# A nanobody against a KTSC domain-containing protein from Ferrovibrio

Target, the KTSC domain-containing protein: MALTKLVMNPVKSSNLSAVGYDPESKTMRVEFNGGARHDYSGITPEQFTDFMSAESKGKHFHKNFRSRSSKPVRDTD

Starting nanobody, numbered sequentially along the chain like the target: DVQLQESGGGLVQAGGSLRLSCAASGSLSNMFFMGWWRQAPGKEREFVARIFSPSFTELADSVKGRFTISIDSAENTLALQMNRLKPEDTAVYYCFAVANGVYWGQGTQVTVSS

Co-folded model of the target and the binder:
Amino acid sequence: MALTKLVMNPVKSSNLSAVGYDPESKTMRVEFNGGARHDYSGITPEQFTDFMSAESKGKHFHKNFRSRSSKPVRDTD
Amino acid sequence: DVQLQESGGGLVQAGGSLRLSCAASGSLSNMFFMGWWRQAPGKEREFVARIFSPSFTELADSVKGRFTISIDSAENTLALQMNRLKPEDTAVYYCFAVANGVYWGQGTQVTVSS
């Protein structure tokens, strides 16, 4: 067992490749097909749990998170 | 997938203690957090506790100061230490895990008699 933050878990989706979560900063990191990563702030554990329980994570993301402000993640930092 | 198996439930007098365990198996490498929910007869499931790391946990207000959540990474077990139990704590306690999805155990009955 390992509880680790911002470890990117692959997800089954036509638009999303992987998701990570940091509960301390309430940051969800989303990796899109093509490799780009964005950080979404203000994501409670309840909101993240709902997302991870969704039948279609792509639809859930589009409905609930895509329109929010996000920050691109730099791969080479 | 993750499989979860609870144990440690039972009957205890008010003021007593119980320790619940949840054994995790399957695909454990990318687990975001684990925790406990409970459900009393005729009520909706209620959040009890969750653990994000050995040093970062959250407990429901109704159990703060009485319950402690912990994880044993060597044995892949989640524990809930329940002290100063009250009749209001009577419920089926469910282990849950958030990984590539959300997973639940079958539940273990805790009954606190006055």

All structures and effects on binding described here are computed, and none has been tested by experiment.

## F52I, N100Q and V102T

The binder's F52, in CDR2, rests on the target's P23 and P45. In CDR3, N100 grazes target N9, M52 and K57, while V102 lies against target T49, M52 and S53.

Following these swaps, predicted binding is greatly reduced. The variant has no reliable pose, so its contacts cannot be read. Removing a ring and making V102 more polar may weaken two nonpolar contacts at once. The starting design remains the running best.

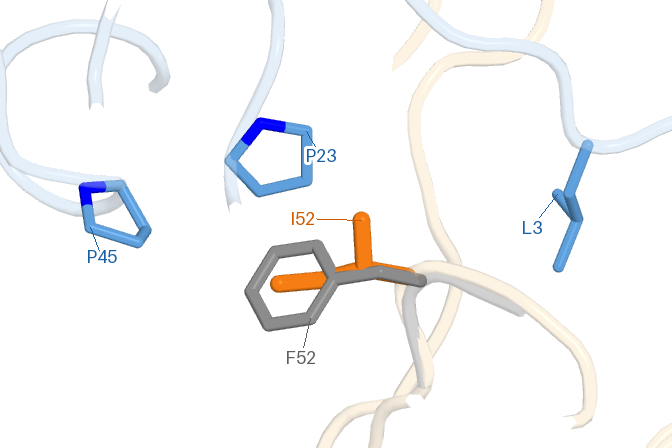
F52I near target L3, P23 and P45, overlaid on the earlier pose, with the old side chain gray, the new one orange and target residues blue. In every panel, a dashed line is a polar contact in that particular model; a bond that most other predictions lack is treated as absent in the text.

## M31F, M34A and G101R

In CDR1, M31 touches the target's L3, and M34 has no consistent partner. G101, in CDR3, only brushes the target's M52.

As far as predicted binding goes, this set is roughly neutral. F31 loses the L3 contact, A34 stays clear of the target, and R101 still just brushes M52. These positions seem to contribute little in this pose, and the swaps are not kept.

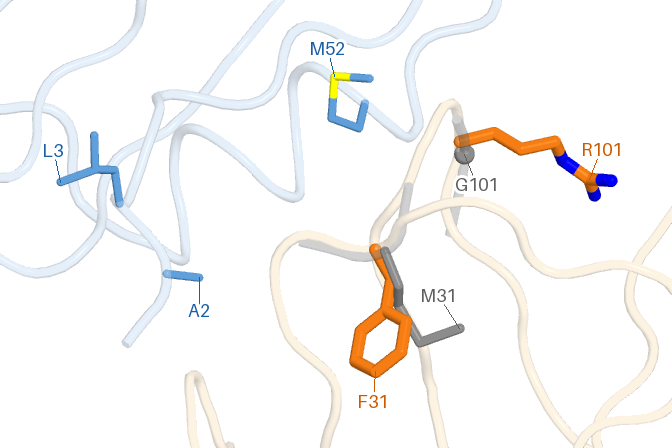
M31F and G101R with target A2, L3 and M52.

## L28I and F33L

Both swaps are in CDR1. L28 skims the target's A2, while F33 sits against the target's Y21 and P45.

If they are applied, binding is expected to go down. I28 skims target M1, and L33 makes only glancing contact with target L3 and T49. Binder N30 also stops packing against target N9, and binder V98 against target F48. Aromatic rings fit well against tyrosine and proline, so losing F33 is the likelier cause. Neither swap is kept.

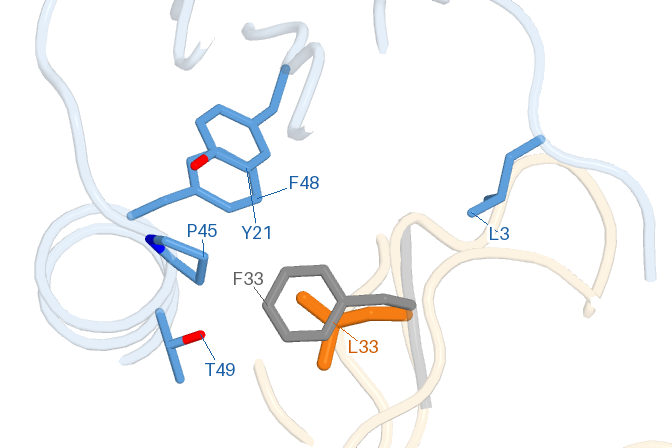
F33L with target L3, Y21, P45, F48 and T49.

## S29R, S53A and G101S

The binder's S29, in CDR1, has no regular contact. Its S53, in CDR2, grazes target L3, and G101 grazes target M52.

In the model, these swaps seem to matter little for binding. R29 and A53 find no lasting partner, and S101 stays at the fringe of target M52. All three probably lie too far toward the edge to add much, and the running best is unchanged.

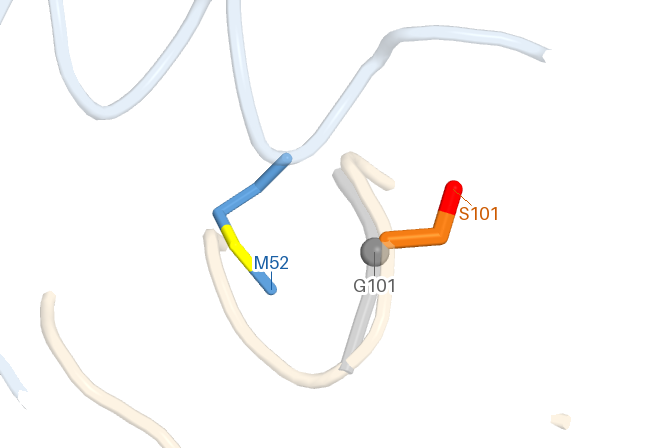
G101S beside target M52.

## N30Q and F52I

N30, in CDR1, lies against the target's N9 and hydrogen-bonds to it through the backbone. Binder F52 spans target P23 and P45.

Under this pair, the interface is predicted to weaken. Q30 keeps the bond and also reaches target V7. I52 trades target P45 for E24, while binder F33 gains target P23 and binder F56 loses it. The rearrangement around these prolines may be the cost, though the contacts do not settle it. The pair is dropped.

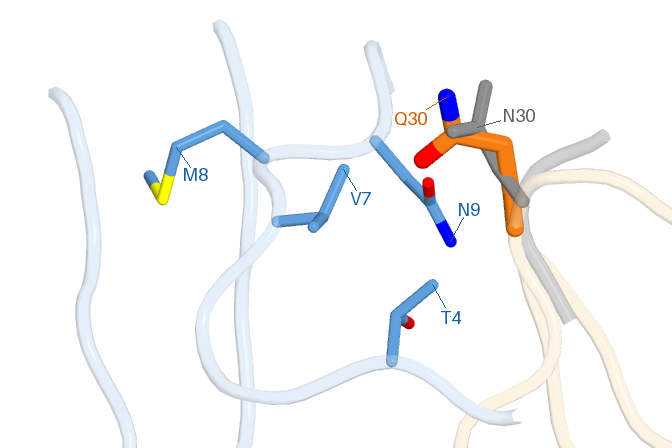
N30Q with target T4, V7, M8 and N9.

## N30D, S53T and V98I

Binder N30 holds target N9, and binder S53 skims target L3. V98, in CDR3, nestles against F48 and M52 on a target helix.

Following the three swaps, modeled binding is reduced. D30 keeps the N9 contacts, T53 leaves L3, and I98 adds target T49. The contacts offer no clear explanation, although moving a charged aspartate out of water can be costly. The running best stands.

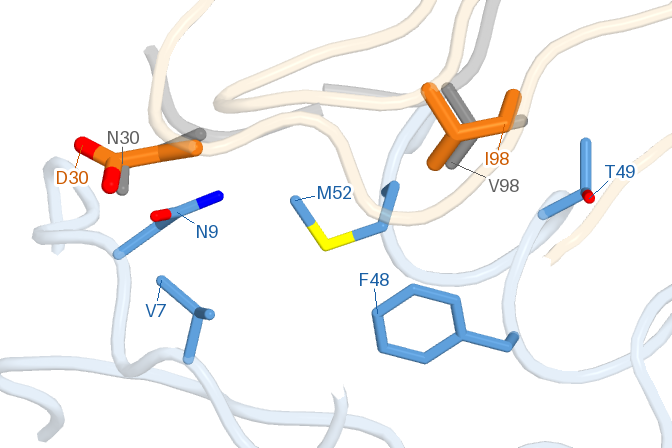
V98I and N30D with target V7, N9, F48, T49 and M52.

## I51H, V98I and V102A

I51, in CDR2, lightly touches target L3. Binder V98 and V102 together cover the target helix at F48, T49, M52 and S53.

For predicted binding, this combination is detrimental, and the pose shifts. H51 has no stable contact, I98 exchanges target F48 for T49, and A102 retains only target S53. Binder F33 slides from target Y21 and P45 to T49. The two valines may help seat the binder on the helix, and both are retained, along with I51.

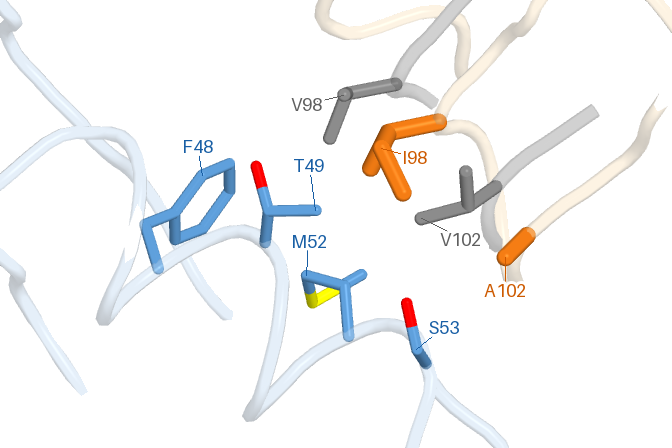
V98I and V102A with target F48, T49, M52 and S53.

## N30S and F52W

Here the binder's N30, against target N9, becomes smaller, and its F52, against target P23 and P45, becomes larger.

With both applied, computed binding goes down. S30 preserves the N9 contacts, and W52 adds target Y21. However, binder F33 loses target Y21 and P45, and binder V98 loses target F48. The bulky tryptophan plausibly crowds out F33, showing how one residue's gain can cost its neighbors. The variant is set aside.

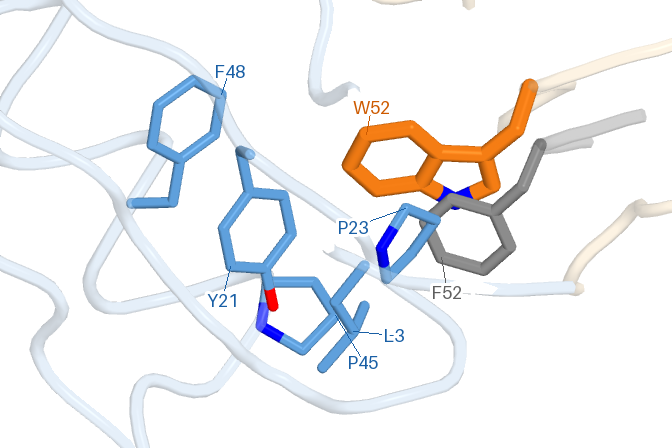
F52W with target L3, Y21, P23, P45 and F48.

## F32Y, A99S and G101N

F32, in CDR1, sits among the target's N9, G20, Y21 and F48. In CDR3, A99 grazes target N9 and M52, and G101 grazes that same M52.

The prediction is that these swaps help binding. Y32 keeps the ring contacts with target G20, Y21 and F48, adds T4, and hydrogen-bonds to N9 and the backbone of V7 and V19. S99 and N101 touch only lightly, while binder N30 gains target V7 and binder N100 settles against target N9.

Tyrosine offers the same ring plus a hydroxyl, which here finds polar partners. That is the likeliest source of the gain, though it is not tested alone. All three swaps enter the running best.

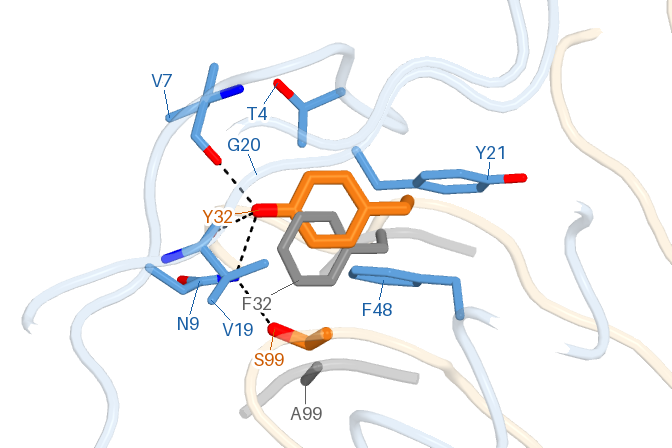
F32Y and A99S with target T4, V7, N9, V19, G20, Y21 and F48.

## S29H and N30D

Binder S29 remains without a partner. Binder N30 now lies against target V7 and N9, with both backbone and side-chain hydrogen bonds to N9.

Under these swaps, the modeled interface becomes weaker. H29 finds no steady contact, and D30 gives up V7 and N9, merely brushing target T4. Both variants containing N30D fare worse, suggesting that a negative charge suits this spot poorly. Neither swap is carried forward.

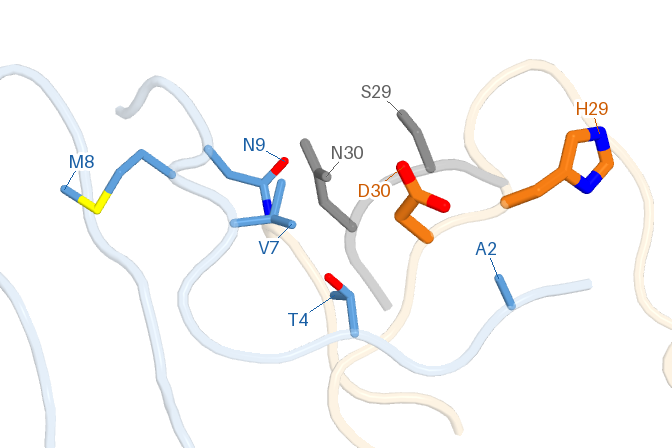
N30D and S29H with target A2, T4, V7, M8 and N9.

## Y32N, F52G and F56L

Three binder rings are replaced. Y32 makes the contacts just described, F52 covers target P23 and P45, and F56, in CDR2, leans on target E24.

Following these swaps, predicted binding falls sharply, and no dependable pose emerges. Asparagine is polar but lacks tyrosine's reach and flat surface, and glycine has no side chain to pack. Too much contact surface is probably lost at once, so the running best stands.

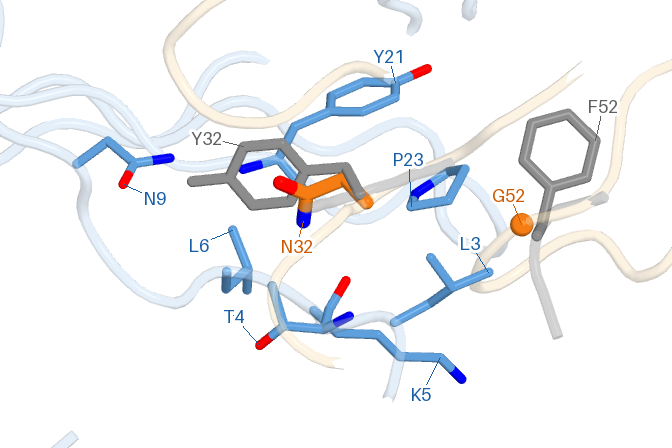
Y32N and F52G overlaid on the earlier pose, with target L3, T4, K5, L6, N9, Y21 and P23.

## M31N, F52M and N100V

Binder M31 now touches target M1 and shares a backbone hydrogen bond with target T4. Binder F52 covers target P23 and P45, and binder N100 meets target N9.

As far as computed binding goes, this set is highly detrimental. N31 bonds to the backbone of target A2 and T4, binder M52 holds only target P23, and V100 still meets N9. Position 31 and binder A24 and I71 stop packing against target M1, and binder Y32 loses target T4. Looser packing may contribute, but it does not clearly explain so large a drop. The swaps are discarded.

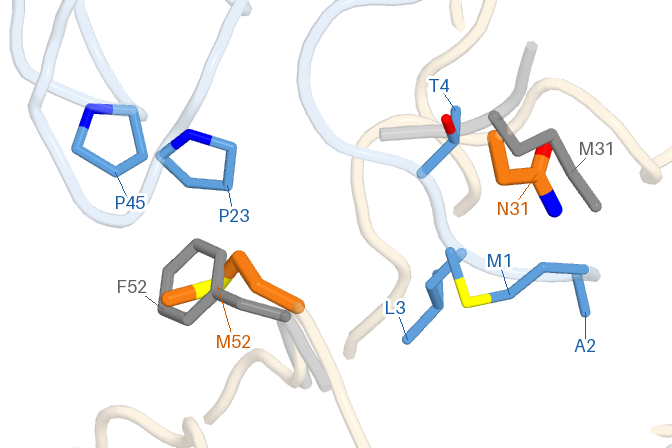
M31N and F52M with target M1, A2, L3, T4, P23 and P45.

## N30H, M31I and M34A

In CDR1, N30 engages target V7 and N9. Binder M31 and M34 both touch target M1, and M31 also bonds to the backbone of target T4.

If these swaps are applied, binding is expected to go up. H30 spans target T4, V7 and N9, keeping the backbone bond to N9. I31 packs against target M1 and L3 and adds a second bond to T4, while A34 only grazes M1. Elsewhere, binder F33 gains target P23, binder I51 gains target L3, and binder S53 bonds to target E24, though a few other contacts lapse.

A ring at 30 and a branched nonpolar residue at 31 may fit the target's N-terminal stretch more closely. Their shares cannot be separated, and all three swaps join the running best.

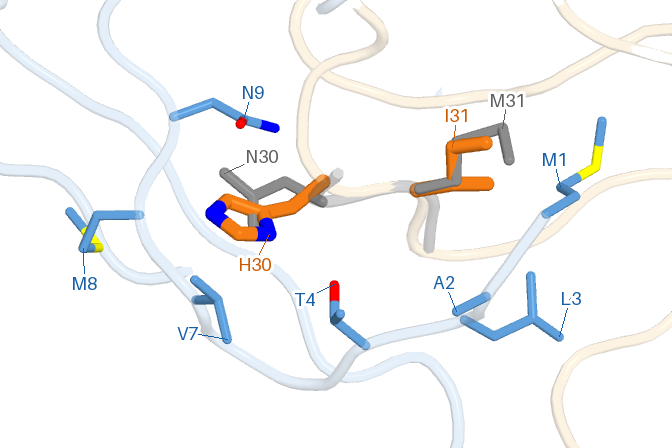
N30H and M31I with target M1, A2, L3, T4, V7, M8 and N9.

## F52I and F56H

In CDR2, F52 still lies on target P23 and P45, and F56 rests against target E24.

The model suggests that this pair helps binding. I52 contacts target P23 and E24, and H56 both packs against E24 and hydrogen-bonds to it. Binder Y32 gains target V7 and binder R50 regains target P45, while binder I31 loses its packing and binder S53 its bond.

Histidine can donate a hydrogen bond to glutamate, which phenylalanine cannot. F52I appears earlier in two variants that fare worse, so its value may depend on H56 or the altered CDR1. Both swaps are carried forward.

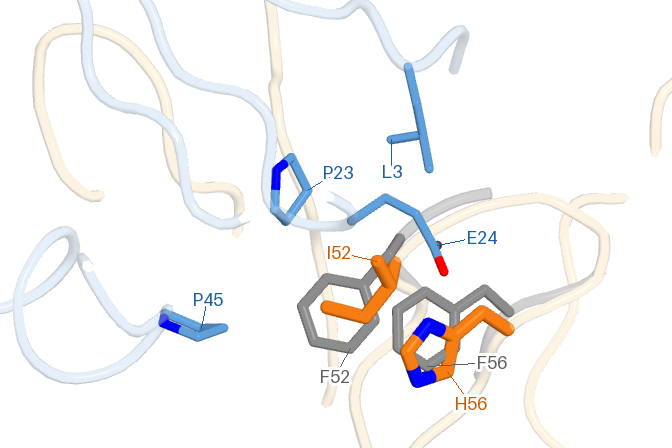
F52I and F56H with target L3, P23, E24 and P45.

## I31Y, Y32I and V102L

Binder I31 hydrogen-bonds to target T4. Binder Y32 bonds to target V7, N9 and V19 and packs against V7, G20, Y21 and F48. Binder V102 lies on target T49, M52 and S53.

Under these swaps, the interface is predicted to become much weaker, with no trustworthy pose. Isoleucine supplies neither the ring nor the hydroxyl of Y32, a likely cause, although the larger residues at 31 and 102 may also interfere. The running best is unchanged.

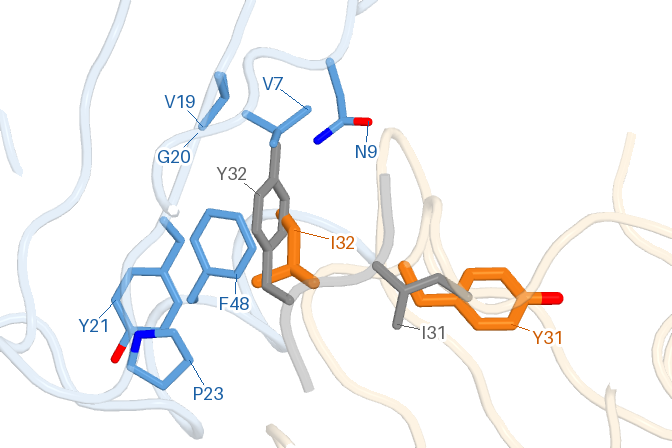
Y32I and I31Y with target V7, N9, V19, G20, Y21, P23 and F48.

## Y32S and N100H

Binder Y32 holds the same network around target V7, N9 and Y21. Binder N100 lies against target N9 and makes a backbone hydrogen bond with target K57.

Following this pair, predicted binding is greatly reduced. H100 preserves both contacts, but S32 touches only target Y21. Binder I31 regains target M1 and L3 but loses one bond to T4, and binder S99 loses a bond to target N9. Serine's hydroxyl probably sits too close to its own backbone to reach tyrosine's partners. Neither swap is kept.

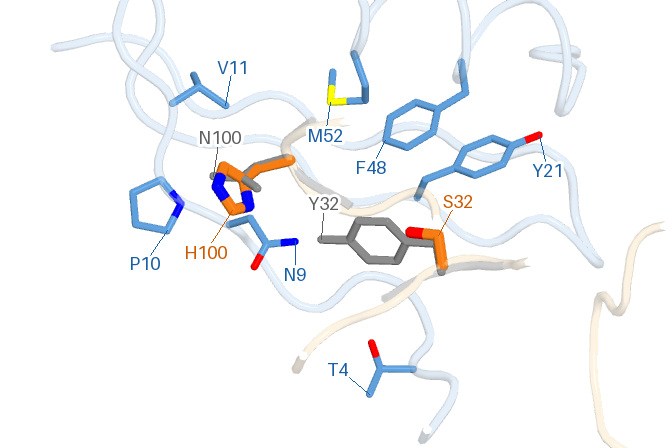
Y32S and N100H with target T4, N9, P10, V11, Y21, F48 and M52.

## The final design

The best design overall carries N30H, M31I, F32Y, M34A, F52I, F56H, A99S and G101N. It is predicted to bind far better than the start, and its interface is modeled with confidence.

Final sequence: DVQLQESGGGLVQAGGSLRLSCAASGSLSHIYFAGWWRQAPGKEREFVARIISPSHTELADSVKGRFTISIDSAENTLALQMNRLKPEDTAVYYCFAVSNNVYWGQGTQVTVSS

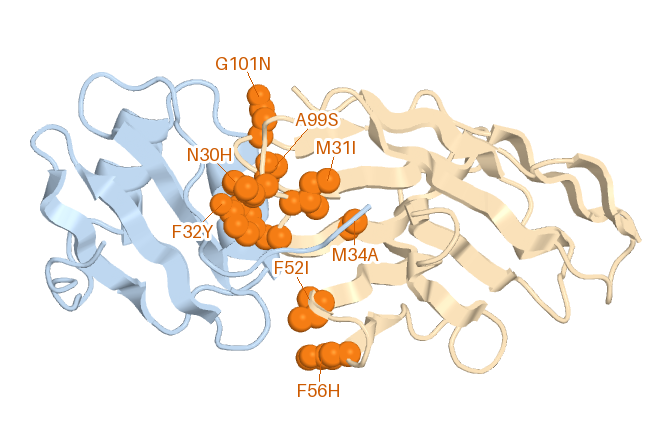
The whole final complex, with the target pale blue, the binder pale orange and side chains that differ from the start as orange spheres.

## What this target wants from a binder

The predictions favor tyrosine at binder position 32, with its ring against target G20, Y21 and F48 and hydrogen bonds to V7, N9 and V19. Beside it, they favor H30 against target T4, V7 and N9, I31 bonding to target T4, and an aromatic F33 over target Y21, P23 and P45.

In CDR2, they favor I52 together with the hydrogen-bond donor H56 at target P23 and E24. Binder R50 keeps a salt bridge to target E46, though it is never varied. In CDR3, the compact, nonpolar V98 and V102 cover the target helix from F48 to S53, while the polar S99 and N100 meet target N9. Binder I51 and framework residues I71, N76 and L78 hold the target's M1 and L3.

The predictions argue against losing the ring at binder position 32 or 33, and against aspartate at 30 or tryptophan at 52. Every variant that replaces binder V98, N100 or V102 also fares worse, while positions 29, 53 and 101 appear more tolerant. Because swaps always come in groups, these preferences are inferences about residues working together.